The target is an Hpt domain-containing protein from Eubacteriales.

Target sequence: MNIKDVYTELGEDTELVLARFGGNASLLERFVRKFEDDPTYGNLMKSLEDKDYPEIERGAHTLKGVAANLGLNRLSKAAAAIVGAVREDKIDKIPEFSEAMSAEYGNVMKCIAGLDTSV

Starting minibinder sequence: MSRLERAYEEAARRSDLSEAIKRQIREMVESAGDPRYYSPRLREILAARIETLLRSGLSEKSAEALREFARAI

All structures and binding effects described here are computed predictions, not laboratory measurements.

## Candidate 1

What does Arg41→Met/Glu64→Arg do to the starting design? Binder Arg41, on helix 3, lies against target Lys34, while binder Glu64, on helix 4, has no lasting contact with the target.

The pair is expected to help, and this candidate becomes the running best. Met41 settles among target Phe31, Lys34, Phe35, Asp38 and Val66, and Arg64 stays out of the interface. A flexible, nonpolar side chain plausibly suits this partly oily site better than a positive charge beside a lysine, though neither change is tested alone.

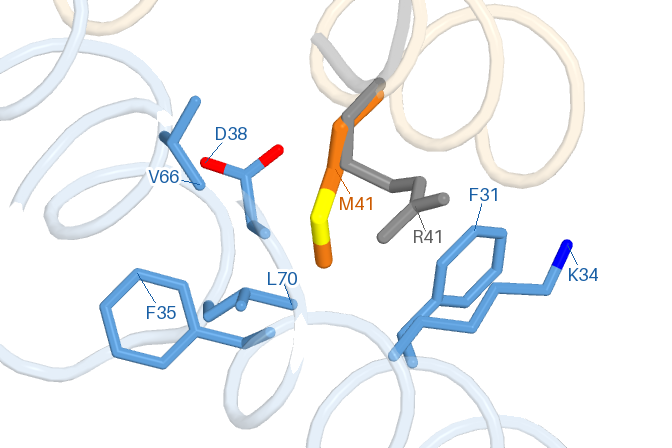
Arg41→Met, with the old side chain in gray, the new one in orange, and target Phe31, Lys34, Phe35, Asp38, Val66 and Leu70 in blue. These views use one predicted model apiece and draw its polar contacts as dashes; a bond that most other predictions lack is treated as absent in the text.

## Candidate 2

How does Glu44→Asp fare, given that this helix 3 glutamate rests on target Phe31 and forms a salt bridge with target Lys34?

It ranks about the same and is not kept. Asp44 still meets Phe31 but loses the salt bridge, presumably because it is one carbon shorter. That charge pair seems to contribute little.

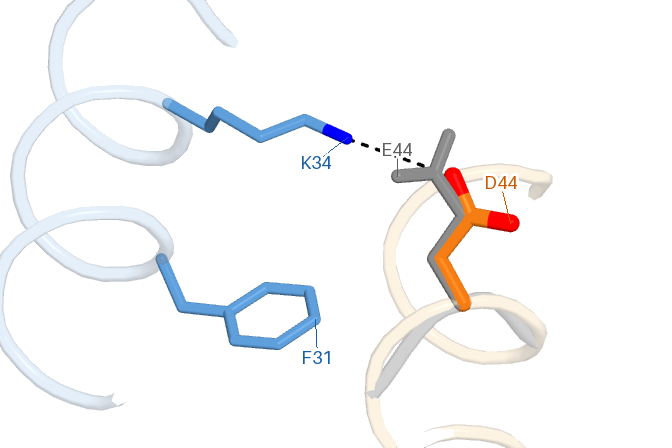
Glu44→Asp beside target Phe31 and Lys34.

## Candidate 3

What follows from Ala32→Gly/Thr52→Val? Ala32, on binder helix 2, only grazes target His61, Gly65 and Asn69, and Thr52, on helix 3, leans on target Phe21.

No real difference is expected, so the running best stands. Gly32 still brushes His61 and Asn69, while Val52 keeps Phe21 and adds target Gly22. Valine is close to threonine in shape, which may let it do the same job.

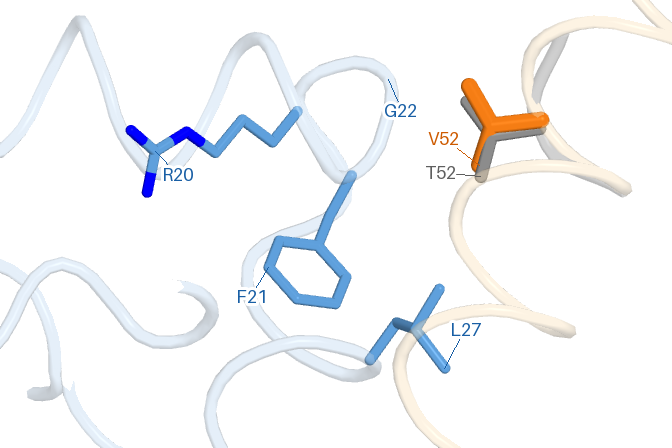
Thr52→Val with target Arg20, Phe21, Gly22 and Leu27.

## Candidate 4

And what of Ala32→Gly alone, which removes a methyl group in faint contact with target His61, Gly65 and Asn69?

Again the ranking hardly moves, and alanine stays. Only the light touch on Gly65 disappears, so the methyl appears dispensable. The result also implies that Thr52→Val is roughly neutral in the previous candidate.

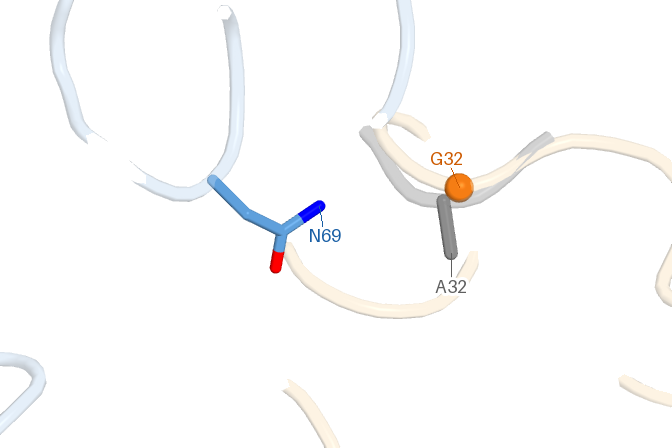
Ala32→Gly near target Asn69.

## Candidate 5

How does Ala32→Val/Tyr37→Asp/Arg49→Phe compare? Ala32 skims the target. Tyr37, in the binder loop before helix 3, lies along target Arg58 and His61, with a backbone hydrogen bond to Thr62. Binder Arg49, on helix 3, contacts target Phe21 and the like-charged Arg20, and hydrogen-bonds to Asn69.

This candidate is expected to be a far weaker binder and is dropped. Asp37 forms a salt bridge with Arg58 but gives up His61 and Thr62, Phe49 retains only Arg20, and Val32 has no stable contact. Binder Met28 gains target Arg20, while binder Leu42 loses Asn69. The lost contacts at 37 and 49 are likely culprits, but their shares cannot be separated.

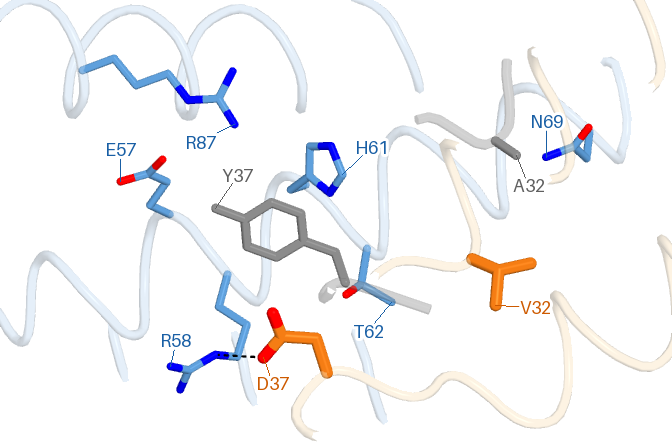
Tyr37→Asp and Ala32→Val with target Glu57, Arg58, His61, Thr62, Asn69 and Arg87.

## Candidate 6

What happens with Asp34→Gly, at a binder loop position that only just reaches target His61 in the running best?

The design ranks far worse, and the change is discarded. Gly34 brushes His61 much as aspartate does, so contacts do not explain the drop. Glycine allows many backbone shapes and may loosen the loop that presents binder Tyr37.

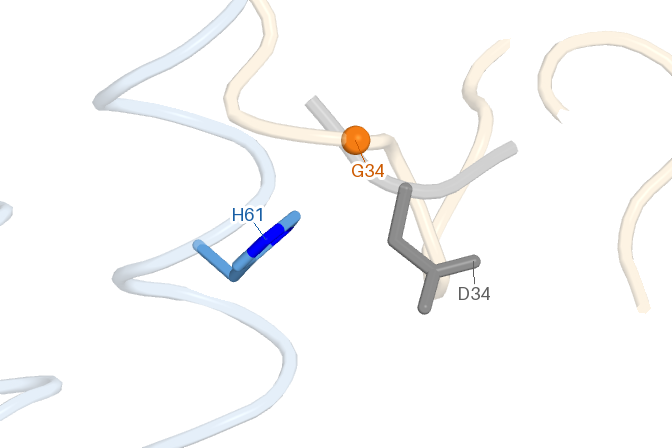
Asp34→Gly next to target His61.

## Candidate 7

What is the effect of Glu27→Ala/Arg49→Asn? Glu27, on binder helix 2, forms a salt bridge with target Arg20, and binder Arg49 meets that same arginine along with target Phe21 and Asn69.

The candidate ranks about level with the running best and is not adopted. Ala27 scarcely reaches Arg20, while Asn49 lies against it and hydrogen-bonds to its backbone. Position 49 loses Phe21 and Asn69, and binder Ile45 also parts from Phe21. The new bond and relief from charge repulsion may offset these losses.

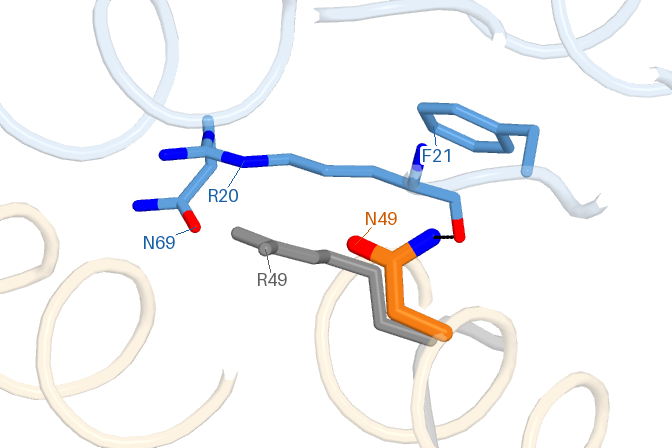
Arg49→Asn with target Arg20, Phe21 and Asn69.

## Candidate 8

Where does Leu46→Met leave the design? This leucine, on binder helix 3, makes only glancing contact with target Asn69.

The change is expected to help and joins the running best. Met46 touches Asn69 just as lightly, but binder Met28 gains a backbone hydrogen bond to that residue. The benefit may be indirect, with the more flexible side chain letting helices 2 and 3 settle differently.

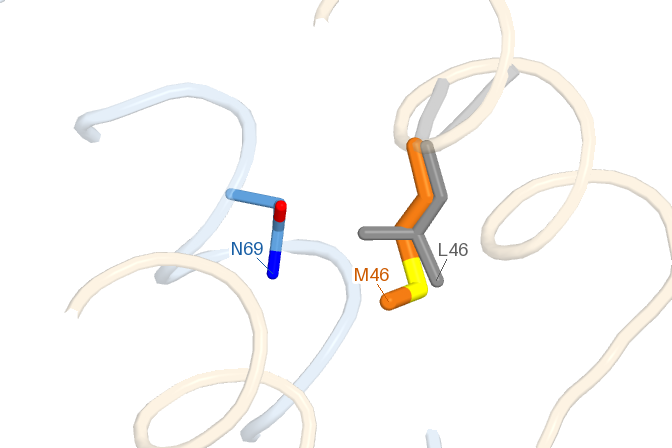
Leu46→Met near target Asn69.

## Candidate 9

How does the site formed by target Phe31, Lys34, Phe35, Asp38 and Val66 respond when its occupant changes, in Met41→Trp?

Tryptophan is expected to hurt badly, so methionine remains. Trp41 loses Phe35 but keeps the other neighbors. Binder Asp34 gains a backbone hydrogen bond to target His61, and the one from binder Met28 to target Asn69 disappears. The rigid double ring probably cannot fit where the slender methionine does.

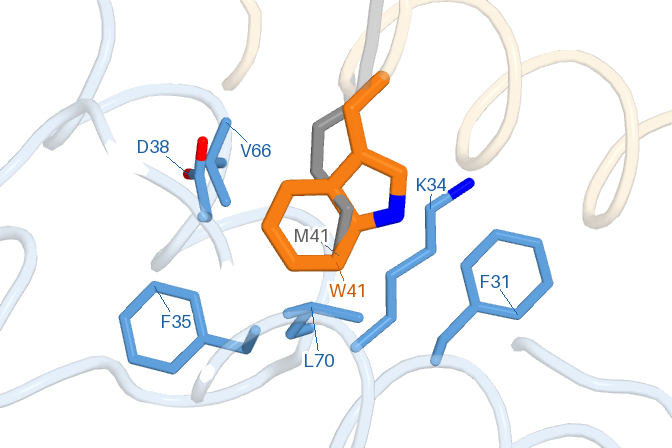
Met41→Trp among target Phe31, Lys34, Phe35, Asp38, Val66 and Leu70.

## Candidate 10

What comes of Tyr38→Arg/Thr52→Val? Binder loop residue Tyr38 has no regular partner on the target, and Thr52 sits against target Phe21.

The pair ranks worse and is set aside. Arg38 finds no partner either, Val52 meets target Phe21 and Gly22, and binder Met28 loses its bond to target Asn69. Since Val52 looks neutral earlier, suspicion falls on Arg38, perhaps through an effect on the loop's shape.

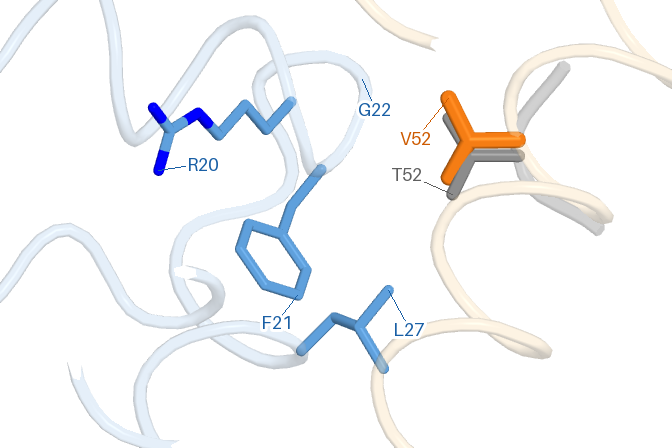
Thr52→Val beside target Arg20, Phe21, Gly22 and Leu27.

## Candidate 11

How does Leu42→Arg/Arg49→Phe rank? On binder helix 3, Leu42 covers target Gly65, Val66 and Asn69, and Arg49 engages target Arg20, Phe21 and Asn69.

It ranks far worse, and neither change is kept. Both positions lose Asn69, and Phe49 also loses Phe21. Binder Tyr37 gains contacts with target Glu57 and Arg87 but drops its bond to Thr62. Binder Met28 trades Asn69 for Arg20, and the salt bridge from binder Glu27 breaks. A charge probably sits poorly on the nonpolar Gly65 and Val66 surface, although Phe49 could also account for the result.

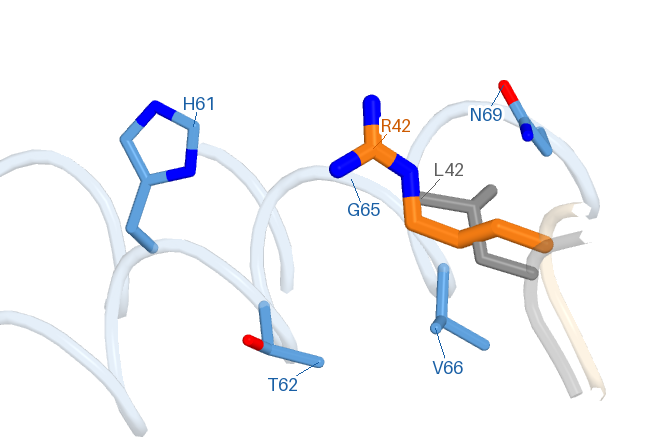
Leu42→Arg with target His61, Thr62, Gly65, Val66 and Asn69.

## Candidate 12

What about Ser2→Thr/Tyr38→Arg/Lys61→Arg? None of these binder residues, the first two in loops and the last on helix 4, stays in contact with the target.

Together the changes are expected to hurt, and the running best is unchanged. The new side chains also stay off the target, and binder Met28 again loses its bond to target Asn69. Arg38 is shared with candidate 10, which suggests, without proving it, that the tyrosine has a supporting role within the binder.

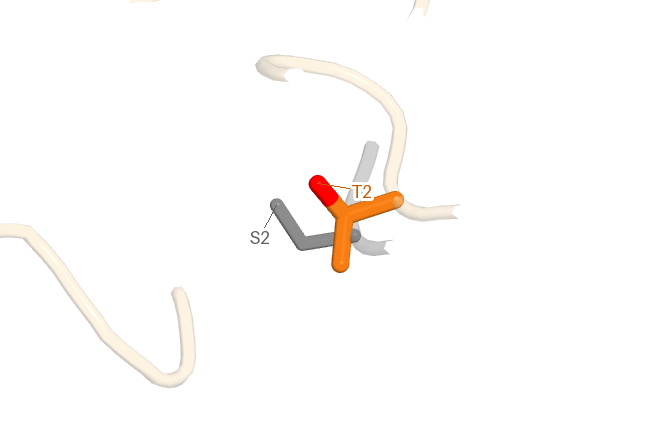
Ser2→Thr, with no target residue near enough to draw.

## Candidate 13

What does Ile25→Leu/Asp34→Pro/Ala72→Gly bring? Binder Ile25, on helix 2, and Ala72, on helix 4, make no lasting target contact, and loop residue Asp34 grazes target His61.

This candidate is expected to be a stronger binder and becomes the running best. None of the new residues holds a target contact. However, binder Tyr37 now lies against target Glu57 and hydrogen-bonds to Arg87, and binder Gln24 reaches target Arg20, while binder Met28 and Leu42 let go of Asn69. Proline may stiffen the loop in a useful shape, which would fit the poor showing of glycine there, but the credit belongs to the three changes together.

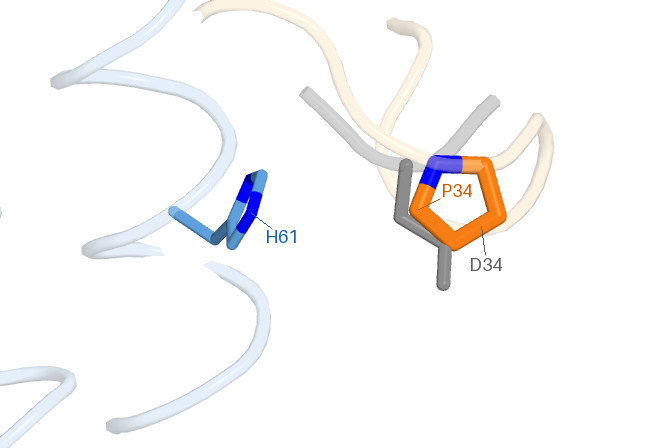
Asp34→Pro next to target His61.

## Candidate 14

How does Ser39→Met/Arg49→Tyr turn out? Ser39, in the binder loop, lightly touches target Thr40, Thr62 and Val66, and Arg49 spans target Arg20, Phe21 and Asn69.

A much weaker binder is expected, so both changes are dropped. Met39 rests on Thr62, and Tyr49 keeps only Arg20. Binder Tyr37 loses target Glu57 and His61, although binder Gln24 gains a hydrogen bond to Arg20 and Ser31 meets target Gly65. The larger residue at 39 may displace the loop, while the ring at 49 does not reproduce arginine's contacts.

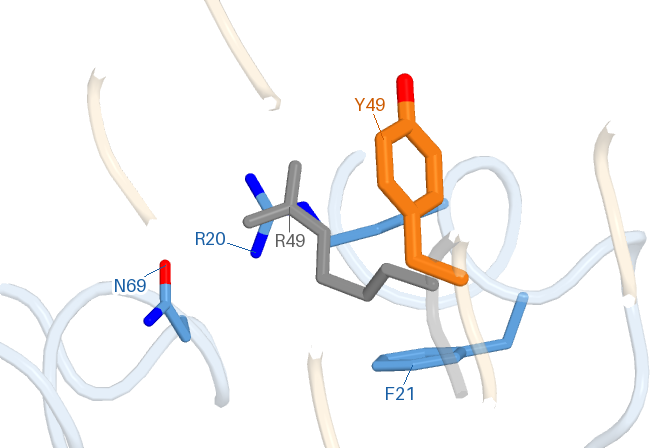
Arg49→Tyr with target Arg20, Phe21 and Asn69.

## Candidate 15

What results from Ser39→Glu/Ala48→Gly? Binder Ser39 sits at the fringe of target Thr40, Thr62 and Val66, and Ala48, on helix 3, rests against target Phe31.

The candidate ranks far worse and is not kept. It cannot be placed reliably on the target, so its contacts are unknown. Glutamate may force a charge into a tight space, and glycine may both remove a nonpolar contact and destabilize the helix, but these are conjectures.

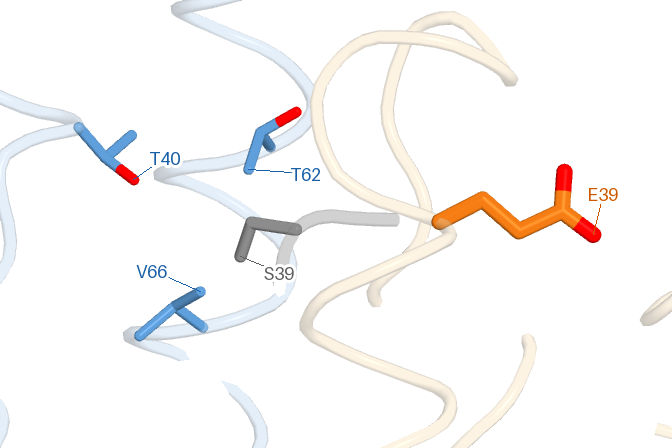
Ser39→Glu, laid onto the earlier design's pose, with target Thr40, Thr62 and Val66.

## Candidate 16

Where does Glu27→Val/Ile45→Met/Arg49→Leu land? Binder Glu27 pairs with target Arg20. On helix 3, Ile45 nestles among target Phe21, Phe31, Asn69 and Leu70, and Arg49 contacts target Arg20, Phe21 and Asn69.

The set is expected to hurt greatly and is left behind. Val27 moves to target Ala68 and Asn69, Met45 adds Val66, and Leu49 keeps Arg20 and Phe21 without the hydrogen bond to Asn69. Among other shifts, binder Tyr37 loses its bond to target Arg87. Extra nonpolar contact apparently fails to replace the polar links, though no single change can be blamed.

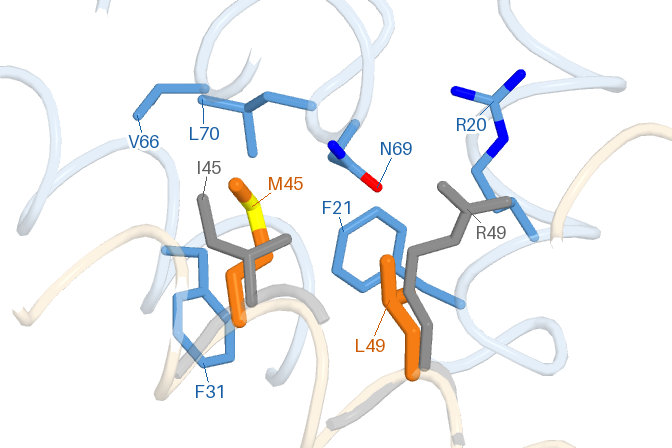
Ile45→Met and Arg49→Leu with target Arg20, Phe21, Phe31, Val66, Asn69 and Leu70.

## Candidate 17

What does Tyr37→Leu/Ala48→Met do? Binder Tyr37 lies across target Glu57, Arg58 and His61, hydrogen-bonds to Glu57 and Arg87, and has a backbone bond to Thr62. Binder Ala48 touches target Phe31.

It ranks far worse, and the running best holds. Leu37 keeps Arg58, His61 and Thr62 but loses Glu57 and Arg87. Met48 adds target Leu27, and binder Gln24 leaves Arg20. The missing tyrosine hydroxyl is a likely cost, though bulk at 48 may contribute.

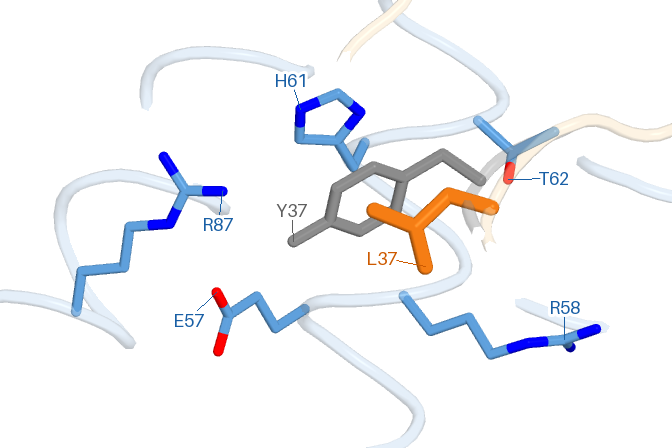
Tyr37→Leu with target Glu57, Arg58, His61, Thr62 and Arg87.

## Candidate 18

How does Tyr37→Val/Arg49→Asp fare? Binder Tyr37 engages target Glu57, Arg58, His61, Thr62 and Arg87, while Arg49 meets target Phe21 and Asn69 and puts its positive charge close to Arg20.

This pair is expected to give a far weaker binder and is not adopted. Val37 touches only His61 and Thr62. Asp49 forms a salt bridge with Arg20 but loses Phe21 and Asn69. Binder Glu30, Pro34 and Pro35 pick up target contacts, suggesting that the loop shifts. The new charge pair seemingly cannot make up for what the two longer side chains provide.

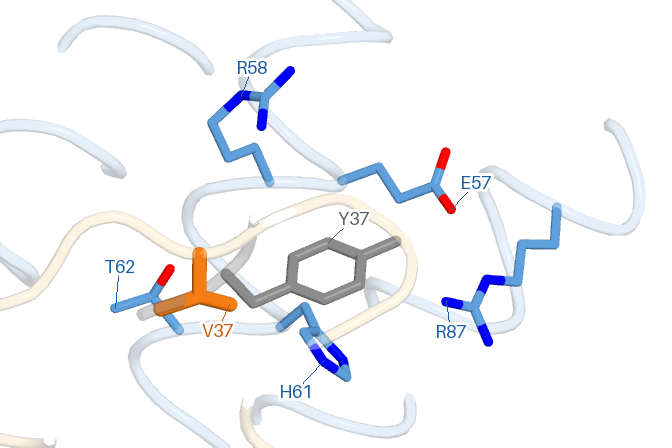
Tyr37→Val beside target Glu57, Arg58, His61, Thr62 and Arg87.

## The resulting design

The overall best is candidate 13, which carries Ile25→Leu/Asp34→Pro/Arg41→Met/Leu46→Met/Glu64→Arg/Ala72→Gly. It ranks far better than the starting design, and its interface is predicted with confidence.

Final sequence: MSRLERAYEEAARRSDLSEAIKRQLREMVESAGPPRYYSPMLREIMAARIETLLRSGLSEKSARALREFARGI

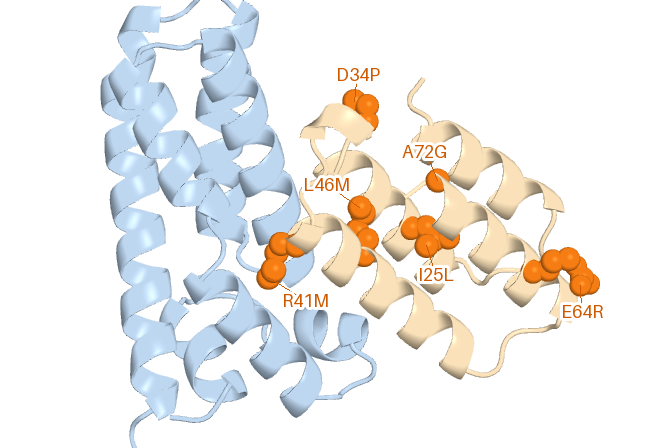
The final complex, with the target in pale blue, the binder in pale orange, and side chains that differ from the start as orange spheres.

## What this target wants

The predictions favor a largely nonpolar face on binder helix 3. Met41 reaches target Phe35 and Val66, Leu42 covers Gly65 and Val66, and Ile45 sits among Phe21, Phe31 and Leu70, with the small binder residues Ala48 and Thr52 alongside. Flexible methionine is preferred to tryptophan at 41 and to leucine at 46.

They also favor tyrosine at binder position 37, with its ring against target Arg58 and His61 and its hydrogen bonds to Glu57 and Arg87. The surrounding loop does best with proline at 34, tyrosine at 38 and a small serine at 39.

Around target Arg20 and Asn69, polar partners are favored, supplied here by binder Glu27, Ser31 and Arg49. Asparagine at 49 is tolerated together with alanine at 27, whereas every candidate with an aromatic residue, leucine or aspartate at 49 ranks far worse, always in company with other changes.

The clearest things to avoid, each tested alone, are glycine at 34 and tryptophan at 41. On the less direct evidence of combined changes, the predictions also disfavor smaller residues at 37, arginine at 38 or 42, and larger side chains at 39.